Biochemist: What surface of the target does this binder cover?

Structural biologist: The target is an archaeal DUF424 family protein. The binder, a nanobody, lies across several of its strands, a neighbouring helical patch and nearby loops. Every structure and outcome here is computed, so nothing we say about binding is a measurement.

Biochemist: Here is the target sequence: MYLKIHGKDGKKTVAVCDCELLGRVLFGNGMKLDLKKYAGFYKGEKTQDAALIADALLNADSANLVGERCIKIALEKGFASEENVMHIGGVPHLQIYRFSP

And the starting nanobody: QVQLVESGGGSVQAGGSLRLSCAASGNVSRVKHFGWFRQAPGKEREGVAALEVATGLEYYADSVKGRFTVSLDNAKNTVYLQMNSLKPEDTALYYCAATGRLYIGRGPRVSAFSYWGQGTQVTVSA

Numbering runs sequentially along each chain, not by an antibody scheme. What touches what at the outset?

Structural biologist: In CDR2, E52 hydrogen-bonds to target N64, Q95 and Y97. Binder A54 and T55 rest against target F41, with T55 also reaching Y42, and binder L57 lies on target L33. Binder E58 and framework Y60 pair their backbones with target K32 and G30. In CDR1, H33 touches target Y97.

Biochemist: Each candidate is compared with the best design so far, the template. What does L57Y in CDR2 do?

Structural biologist: It is predicted to destabilize the complex. Leucine makes a nonpolar contact with target L33, whereas the tyrosine candidate has no reliable binding pose. A rigid ring with a hydroxyl may fit this spot poorly.

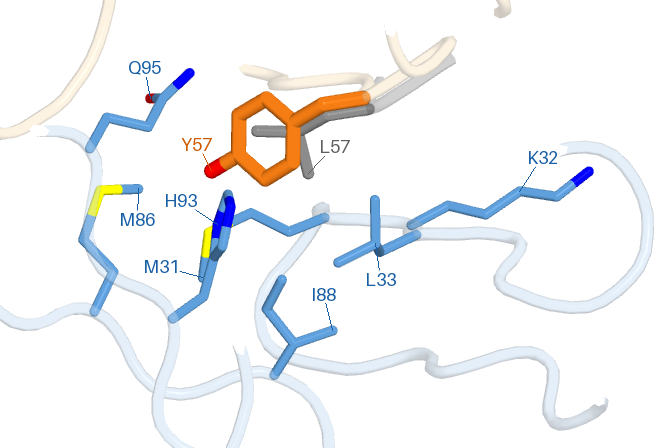
L57Y is shown near target M31, L33 and H93, with the old side chain gray, the new one orange and target residues blue. Dashes in these pictures mark polar contacts in a single prediction; the discussion ignores those that don't recur across predictions.

Biochemist: And G56K, next door?

Structural biologist: This mutation is also predicted to destabilize the complex. Glycine only grazes target K32 and Y38, and with lysine the nanobody cannot be placed with confidence. The loop may need glycine's small size or backbone freedom.

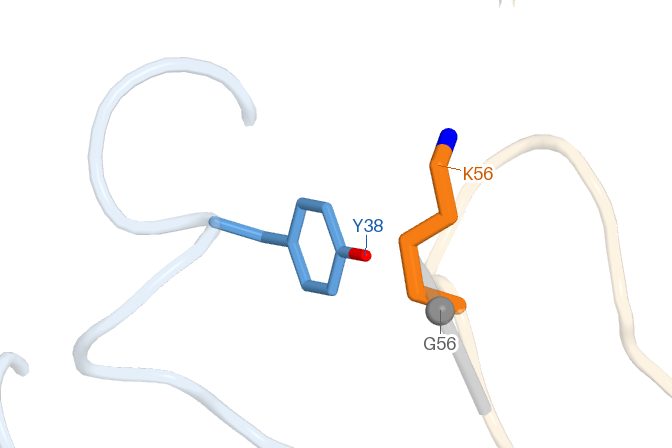
Binder G56K is shown beside target Y38.

Biochemist: What about S29N in CDR1?

Structural biologist: Predicted stability is essentially unchanged. Serine brushes target K8, and the asparagine candidate forms a backbone hydrogen bond to it. That bond brings no evident benefit, so the template keeps serine.

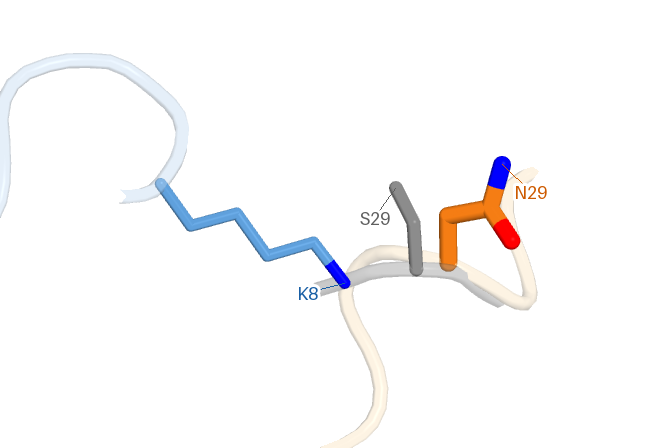
Binder S29N is shown beside target K8.

Biochemist: How does E58L in CDR2 fare?

Structural biologist: It is predicted to destabilize the complex. Glutamate lies along target K32, forming a salt bridge as well as the backbone pairing. Leucine leaves the pose uncertain. It could in principle make the same backbone bond, so the lost charge attraction is a plausible cause.

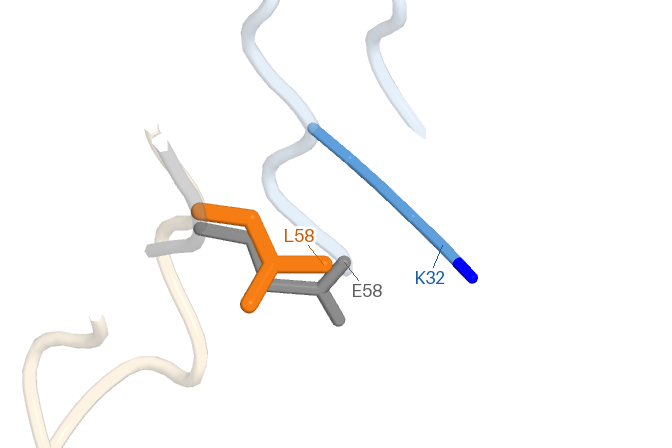
Binder E58L is shown beside target K32.

Biochemist: What happens with G100S in CDR3?

Structural biologist: It is predicted to stabilize the complex, and the candidate becomes the template. Neither glycine nor serine touches the target consistently, but the pose shifts. Binder Y59 gains a hydrogen bond to target Q95, binder Y103 settles on target Y97, and binder R106 meets target M86. Meanwhile, binder E52 loses its bond to Y97. Serine is less flexible than glycine, so it may act indirectly by shaping the loop.

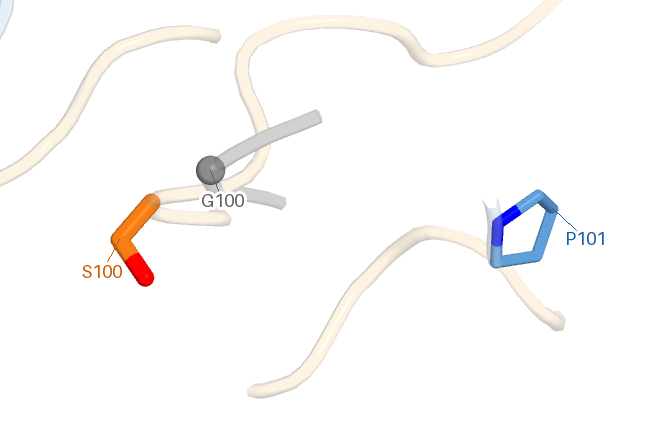
Binder G100S is shown with target P101.

Biochemist: Suppose G56I in CDR2 comes together with Y103M in CDR3.

Structural biologist: The pair is predicted to destabilize the complex severely, and no dependable pose emerges. Isoleucine adds branched bulk where glycine skims target K32 and Y38, while methionine removes a ring that lies on target Y97. Either could be responsible.

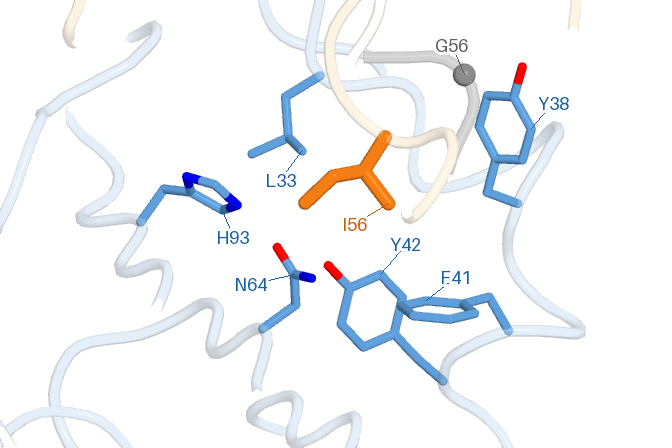
Binder G56I is shown among target L33, Y38, F41 and Y42.

Biochemist: What does R30S in CDR1 change?

Structural biologist: It is predicted to leave the complex about as stable as before. Neither residue has a lasting contact with the target, which fits the indifference to size and charge. Arginine stays.

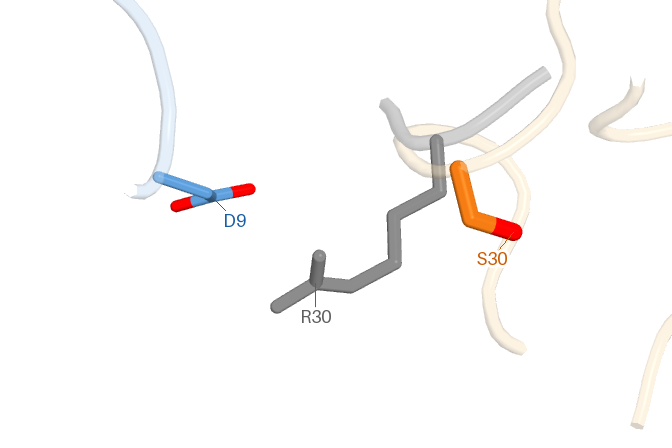
Binder R30S is shown with target D9.

Biochemist: And L57I in CDR2?

Structural biologist: The prediction is a strong destabilization. Leucine's contact with target L33 gives way to an unresolved pose. Isoleucine is equally large and similarly hydrophobic but branches closer to the backbone, so the precise shape seems to matter.

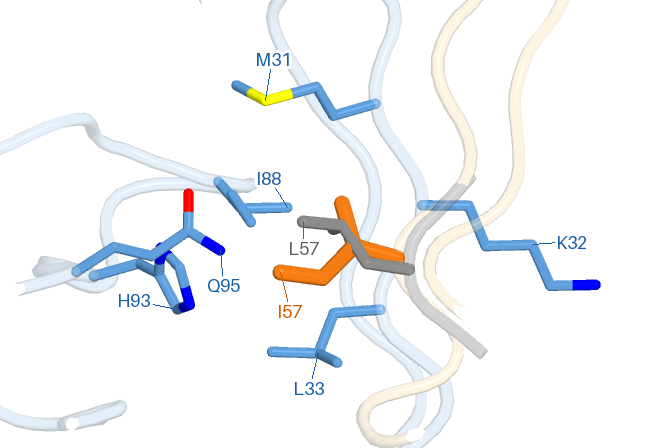
Binder L57I is shown among target M31, L33, I88 and H93.

Biochemist: How about K32R in the binder's CDR1, with L57V in CDR2?

Structural biologist: Together they are predicted to destabilize the complex greatly, with no trustworthy placement. Binder K32 sits near the like charge of target K8, and arginine keeps that charge. Valine is shorter than the leucine resting on target L33 and branches like isoleucine. That makes it my suspect, though neither mutation is isolated. The template is unchanged.

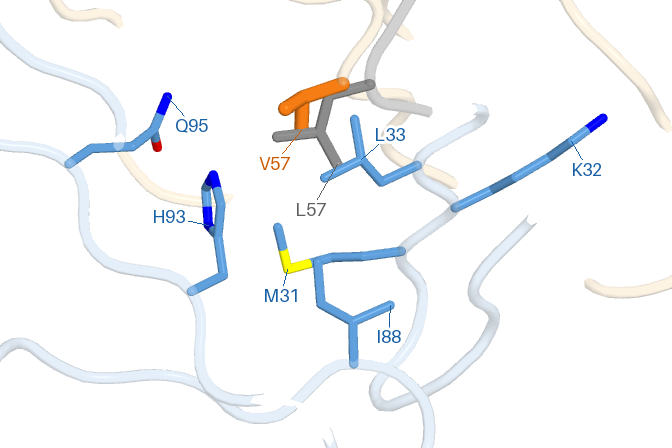
Binder L57V is shown among target M31, L33, I88 and H93.

Biochemist: What comes of G56Y in CDR2?

Structural biologist: It is predicted to destabilize the complex sharply. The light touch of glycine on target K32 and Y38 is replaced by no well-defined pose at all. An aromatic ring might seem a natural partner for Y38, but the loop apparently cannot accommodate it.

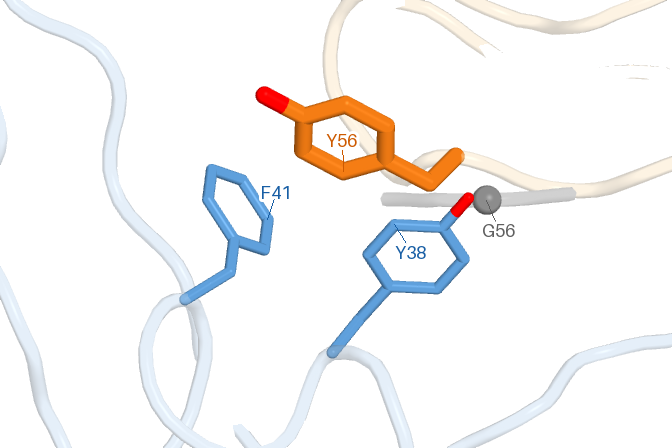
Binder G56Y is shown near target Y38 and F41.

Biochemist: And G56V in CDR2 combined with R106N in CDR3?

Structural biologist: A large destabilization is predicted, again without a credible pose. Valine puts a branched group close to target K32 and Y38, and asparagine shortens a side chain that reaches target M86. The other mutations of G56 offer a likely explanation, but R106N cannot be judged separately.

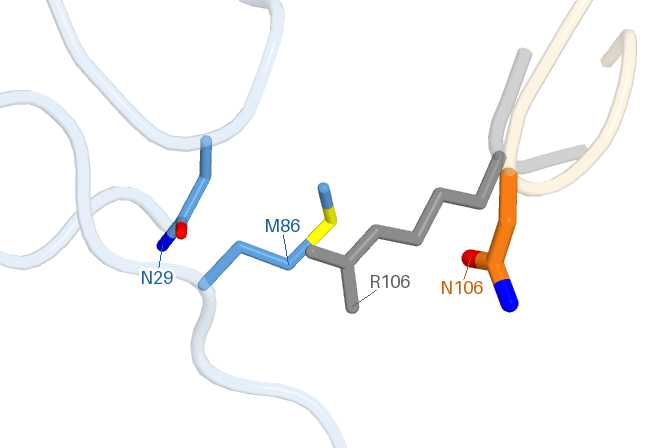
Binder R106N is shown near target N29 and M86, with the candidate laid onto the template's pose.

Biochemist: What is the effect of T55V in CDR2?

Structural biologist: It is predicted to destabilize the complex markedly. Threonine sits against target F41, while valine leaves the nanobody's position in doubt. The two have nearly the same shape, so the hydroxyl probably matters, perhaps by supporting the loop's turn or suiting polar neighbours such as target N64.

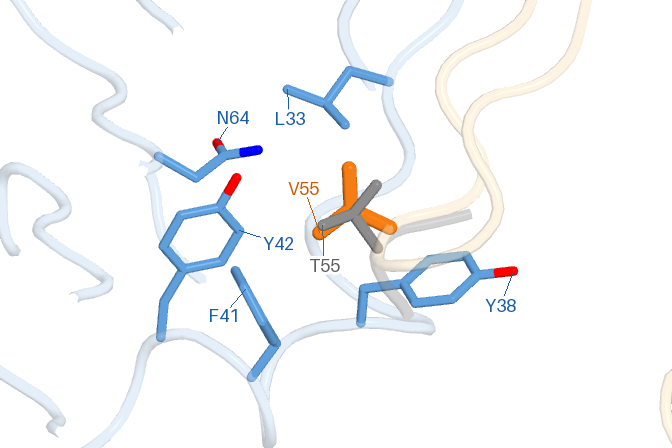
Binder T55V is shown among target Y38, F41, Y42 and N64.

Biochemist: What about L57E in CDR2?

Structural biologist: This is predicted to destabilize the complex heavily, and no convincing pose remains. It puts a carboxylate where leucine meets target L33. Shielding a charge from water against a nonpolar surface is usually costly, and glutamate also lacks leucine's shape.

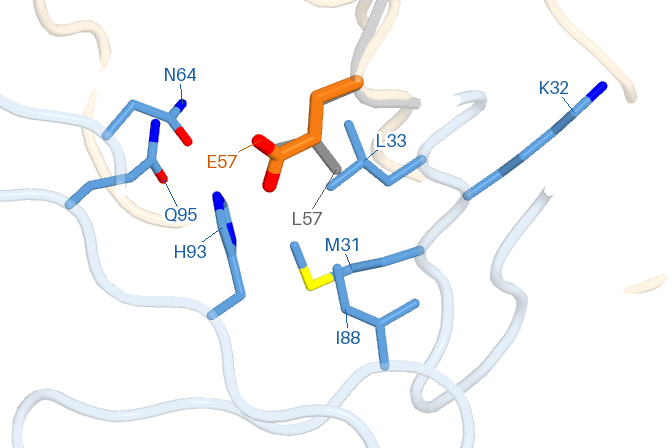
Binder L57E is shown among target M31, L33, H93 and Q95.

Biochemist: Take Y59N in CDR2 with I104T in CDR3.

Structural biologist: The pair is predicted to stabilize the complex, so both enter the template. Asparagine keeps tyrosine's contact with target M31 but drops its hydrogen bond to Q95. Threonine rests on target Y97, where isoleucine has no steady contact. Binder L102 loses a backbone hydrogen bond to Y97, and binder Y103 loses its packing there. CDR3 may sit more comfortably this way, but the contacts do not clearly explain the gain, and neither mutation alone can be credited.

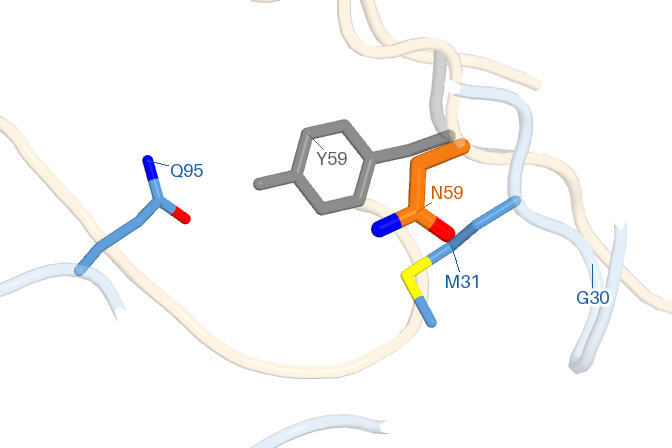
Binder Y59N is shown near target G30, M31 and Q95.

Biochemist: How does L102R in CDR3 do?

Structural biologist: No appreciable change in stability is predicted. Both side chains lie against target Y97, and arginine adds a hydrogen bond to target S62. The cost of drawing a charged group out of water may offset that bond. The template retains leucine.

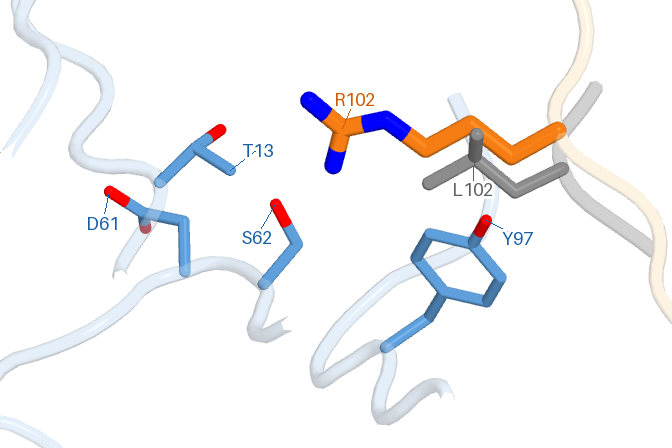
Binder L102R is shown near target S62 and Y97.

Biochemist: And A54K in CDR2?

Structural biologist: It is predicted to destabilize the complex substantially. Lysine keeps alanine's contact with target F41 and adds a hydrogen bond to target T13, so the contacts alone do not account for the loss. A long, charged side chain may be awkward where a methyl group fits.

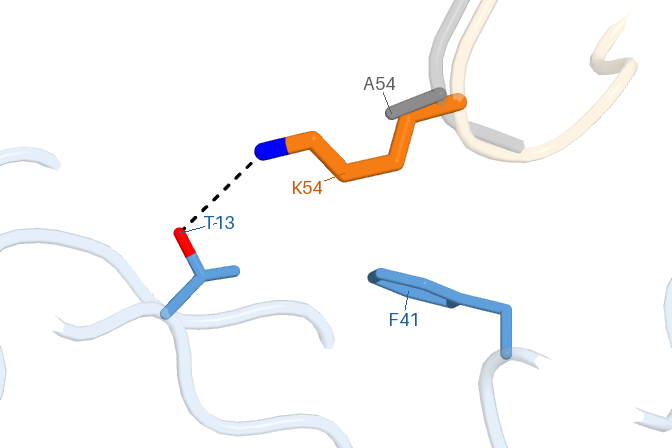
Binder A54K is shown near target T13 and F41.

Biochemist: What does E52N in CDR2 do?

Structural biologist: It is predicted to stabilize the complex and is carried into the template. Glutamate hydrogen-bonds to target Q95, while asparagine only skims Q95 and Y97. However, binder T55 gains a backbone hydrogen bond to target Y42 and a contact with N64, and binder L57 reaches target M31. Binder R106 leaves target M86. I infer that a shorter, neutral residue lets CDR2 seat more closely.

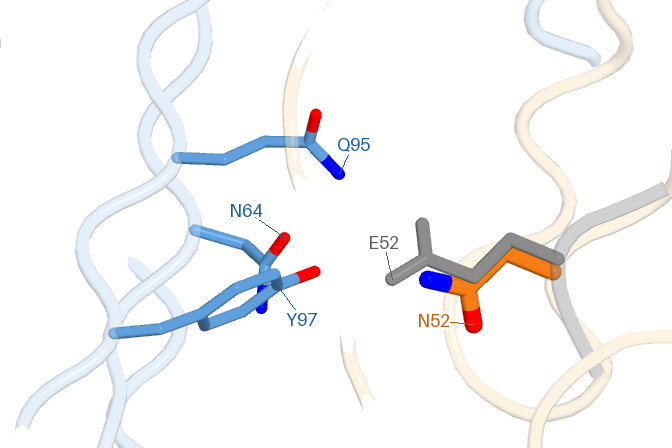
Binder E52N is shown near target N64, Q95 and Y97.

Biochemist: What about L102R together with T104I, both in CDR3?

Structural biologist: This candidate is predicted to destabilize the complex, so neither mutation is kept. Arginine still lies on target Y97, this time without the bond to S62. Isoleucine touches Y97 too, but lacks threonine's contact with target Q95. Since L102R alone is neutral, suspicion falls on losing the small, polar threonine, although that comparison involves an earlier template.

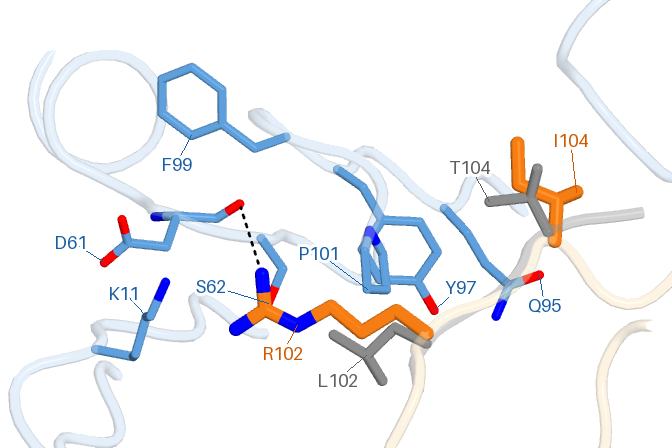
Binder L102R and T104I are shown near target S62, Q95 and Y97.

Biochemist: And G56S in CDR2?

Structural biologist: It is predicted to destabilize the complex strongly. Glycine lies lightly against target K32, L33, D34 and Y38, and even serine leaves no secure pose. With small, large, polar and nonpolar replacements all faring poorly, the loop probably needs a backbone shape or close approach that only glycine allows.

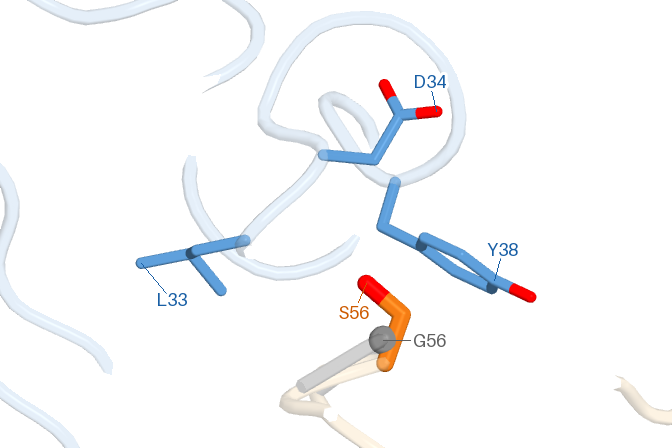
Binder G56S is shown near target L33, D34 and Y38.

Biochemist: Which design comes out best overall?

Structural biologist: The one carrying E52N, Y59N, G100S and I104T. It is predicted to form a far more stable complex than the start, though its modelled interface is only moderately confident.

Its sequence is: QVQLVESGGGSVQAGGSLRLSCAASGNVSRVKHFGWFRQAPGKEREGVAALNVATGLENYADSVKGRFTVSLDNAKNTVYLQMNSLKPEDTALYYCAATSRLYTGRGPRVSAFSYWGQGTQVTVSA

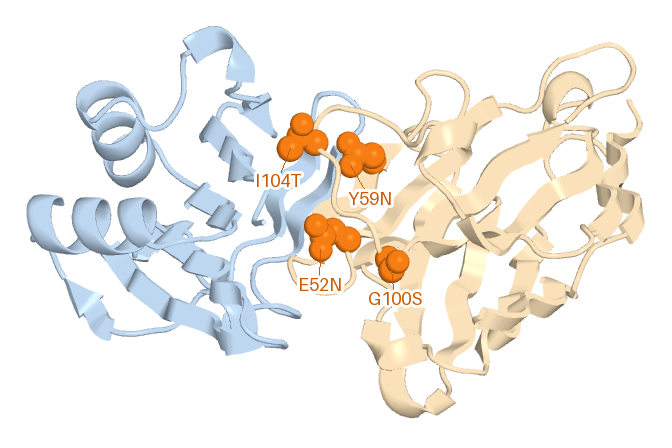
The whole final complex is shown with the target pale blue, the binder pale orange and the side chains that differ from the start as orange spheres.

Biochemist: So what does this target want from a binder?

Structural biologist: The predictions favor a closely fitted CDR2. That means a small alanine at binder position 54 against target F41, threonine at 55 against target F41 and N64, glycine at 56, and leucine at 57 on target M31, L33 and H93. Glutamate is preferred over leucine at 58, which pairs its backbone with target K32, while binder Y60 does the same with target G30. At 52, neutral asparagine does better than glutamate.

In CDR3, they favor serine over glycine at 100, and leucine or arginine at 102 against target Y97. Threonine at 104 meets target Q95 and Y97, and its benefit is seen together with asparagine at 59. CDR1 positions 29 and 30 tolerate the mutations tried.

The predictions argue against any side chain at 56, a different shape or a charge at 57, losing the hydroxyl at 55, and a long, charged residue at 54. An added hydrogen bond is not enough by itself, and the computed gains appear to come from how the loops sit on the target as a whole.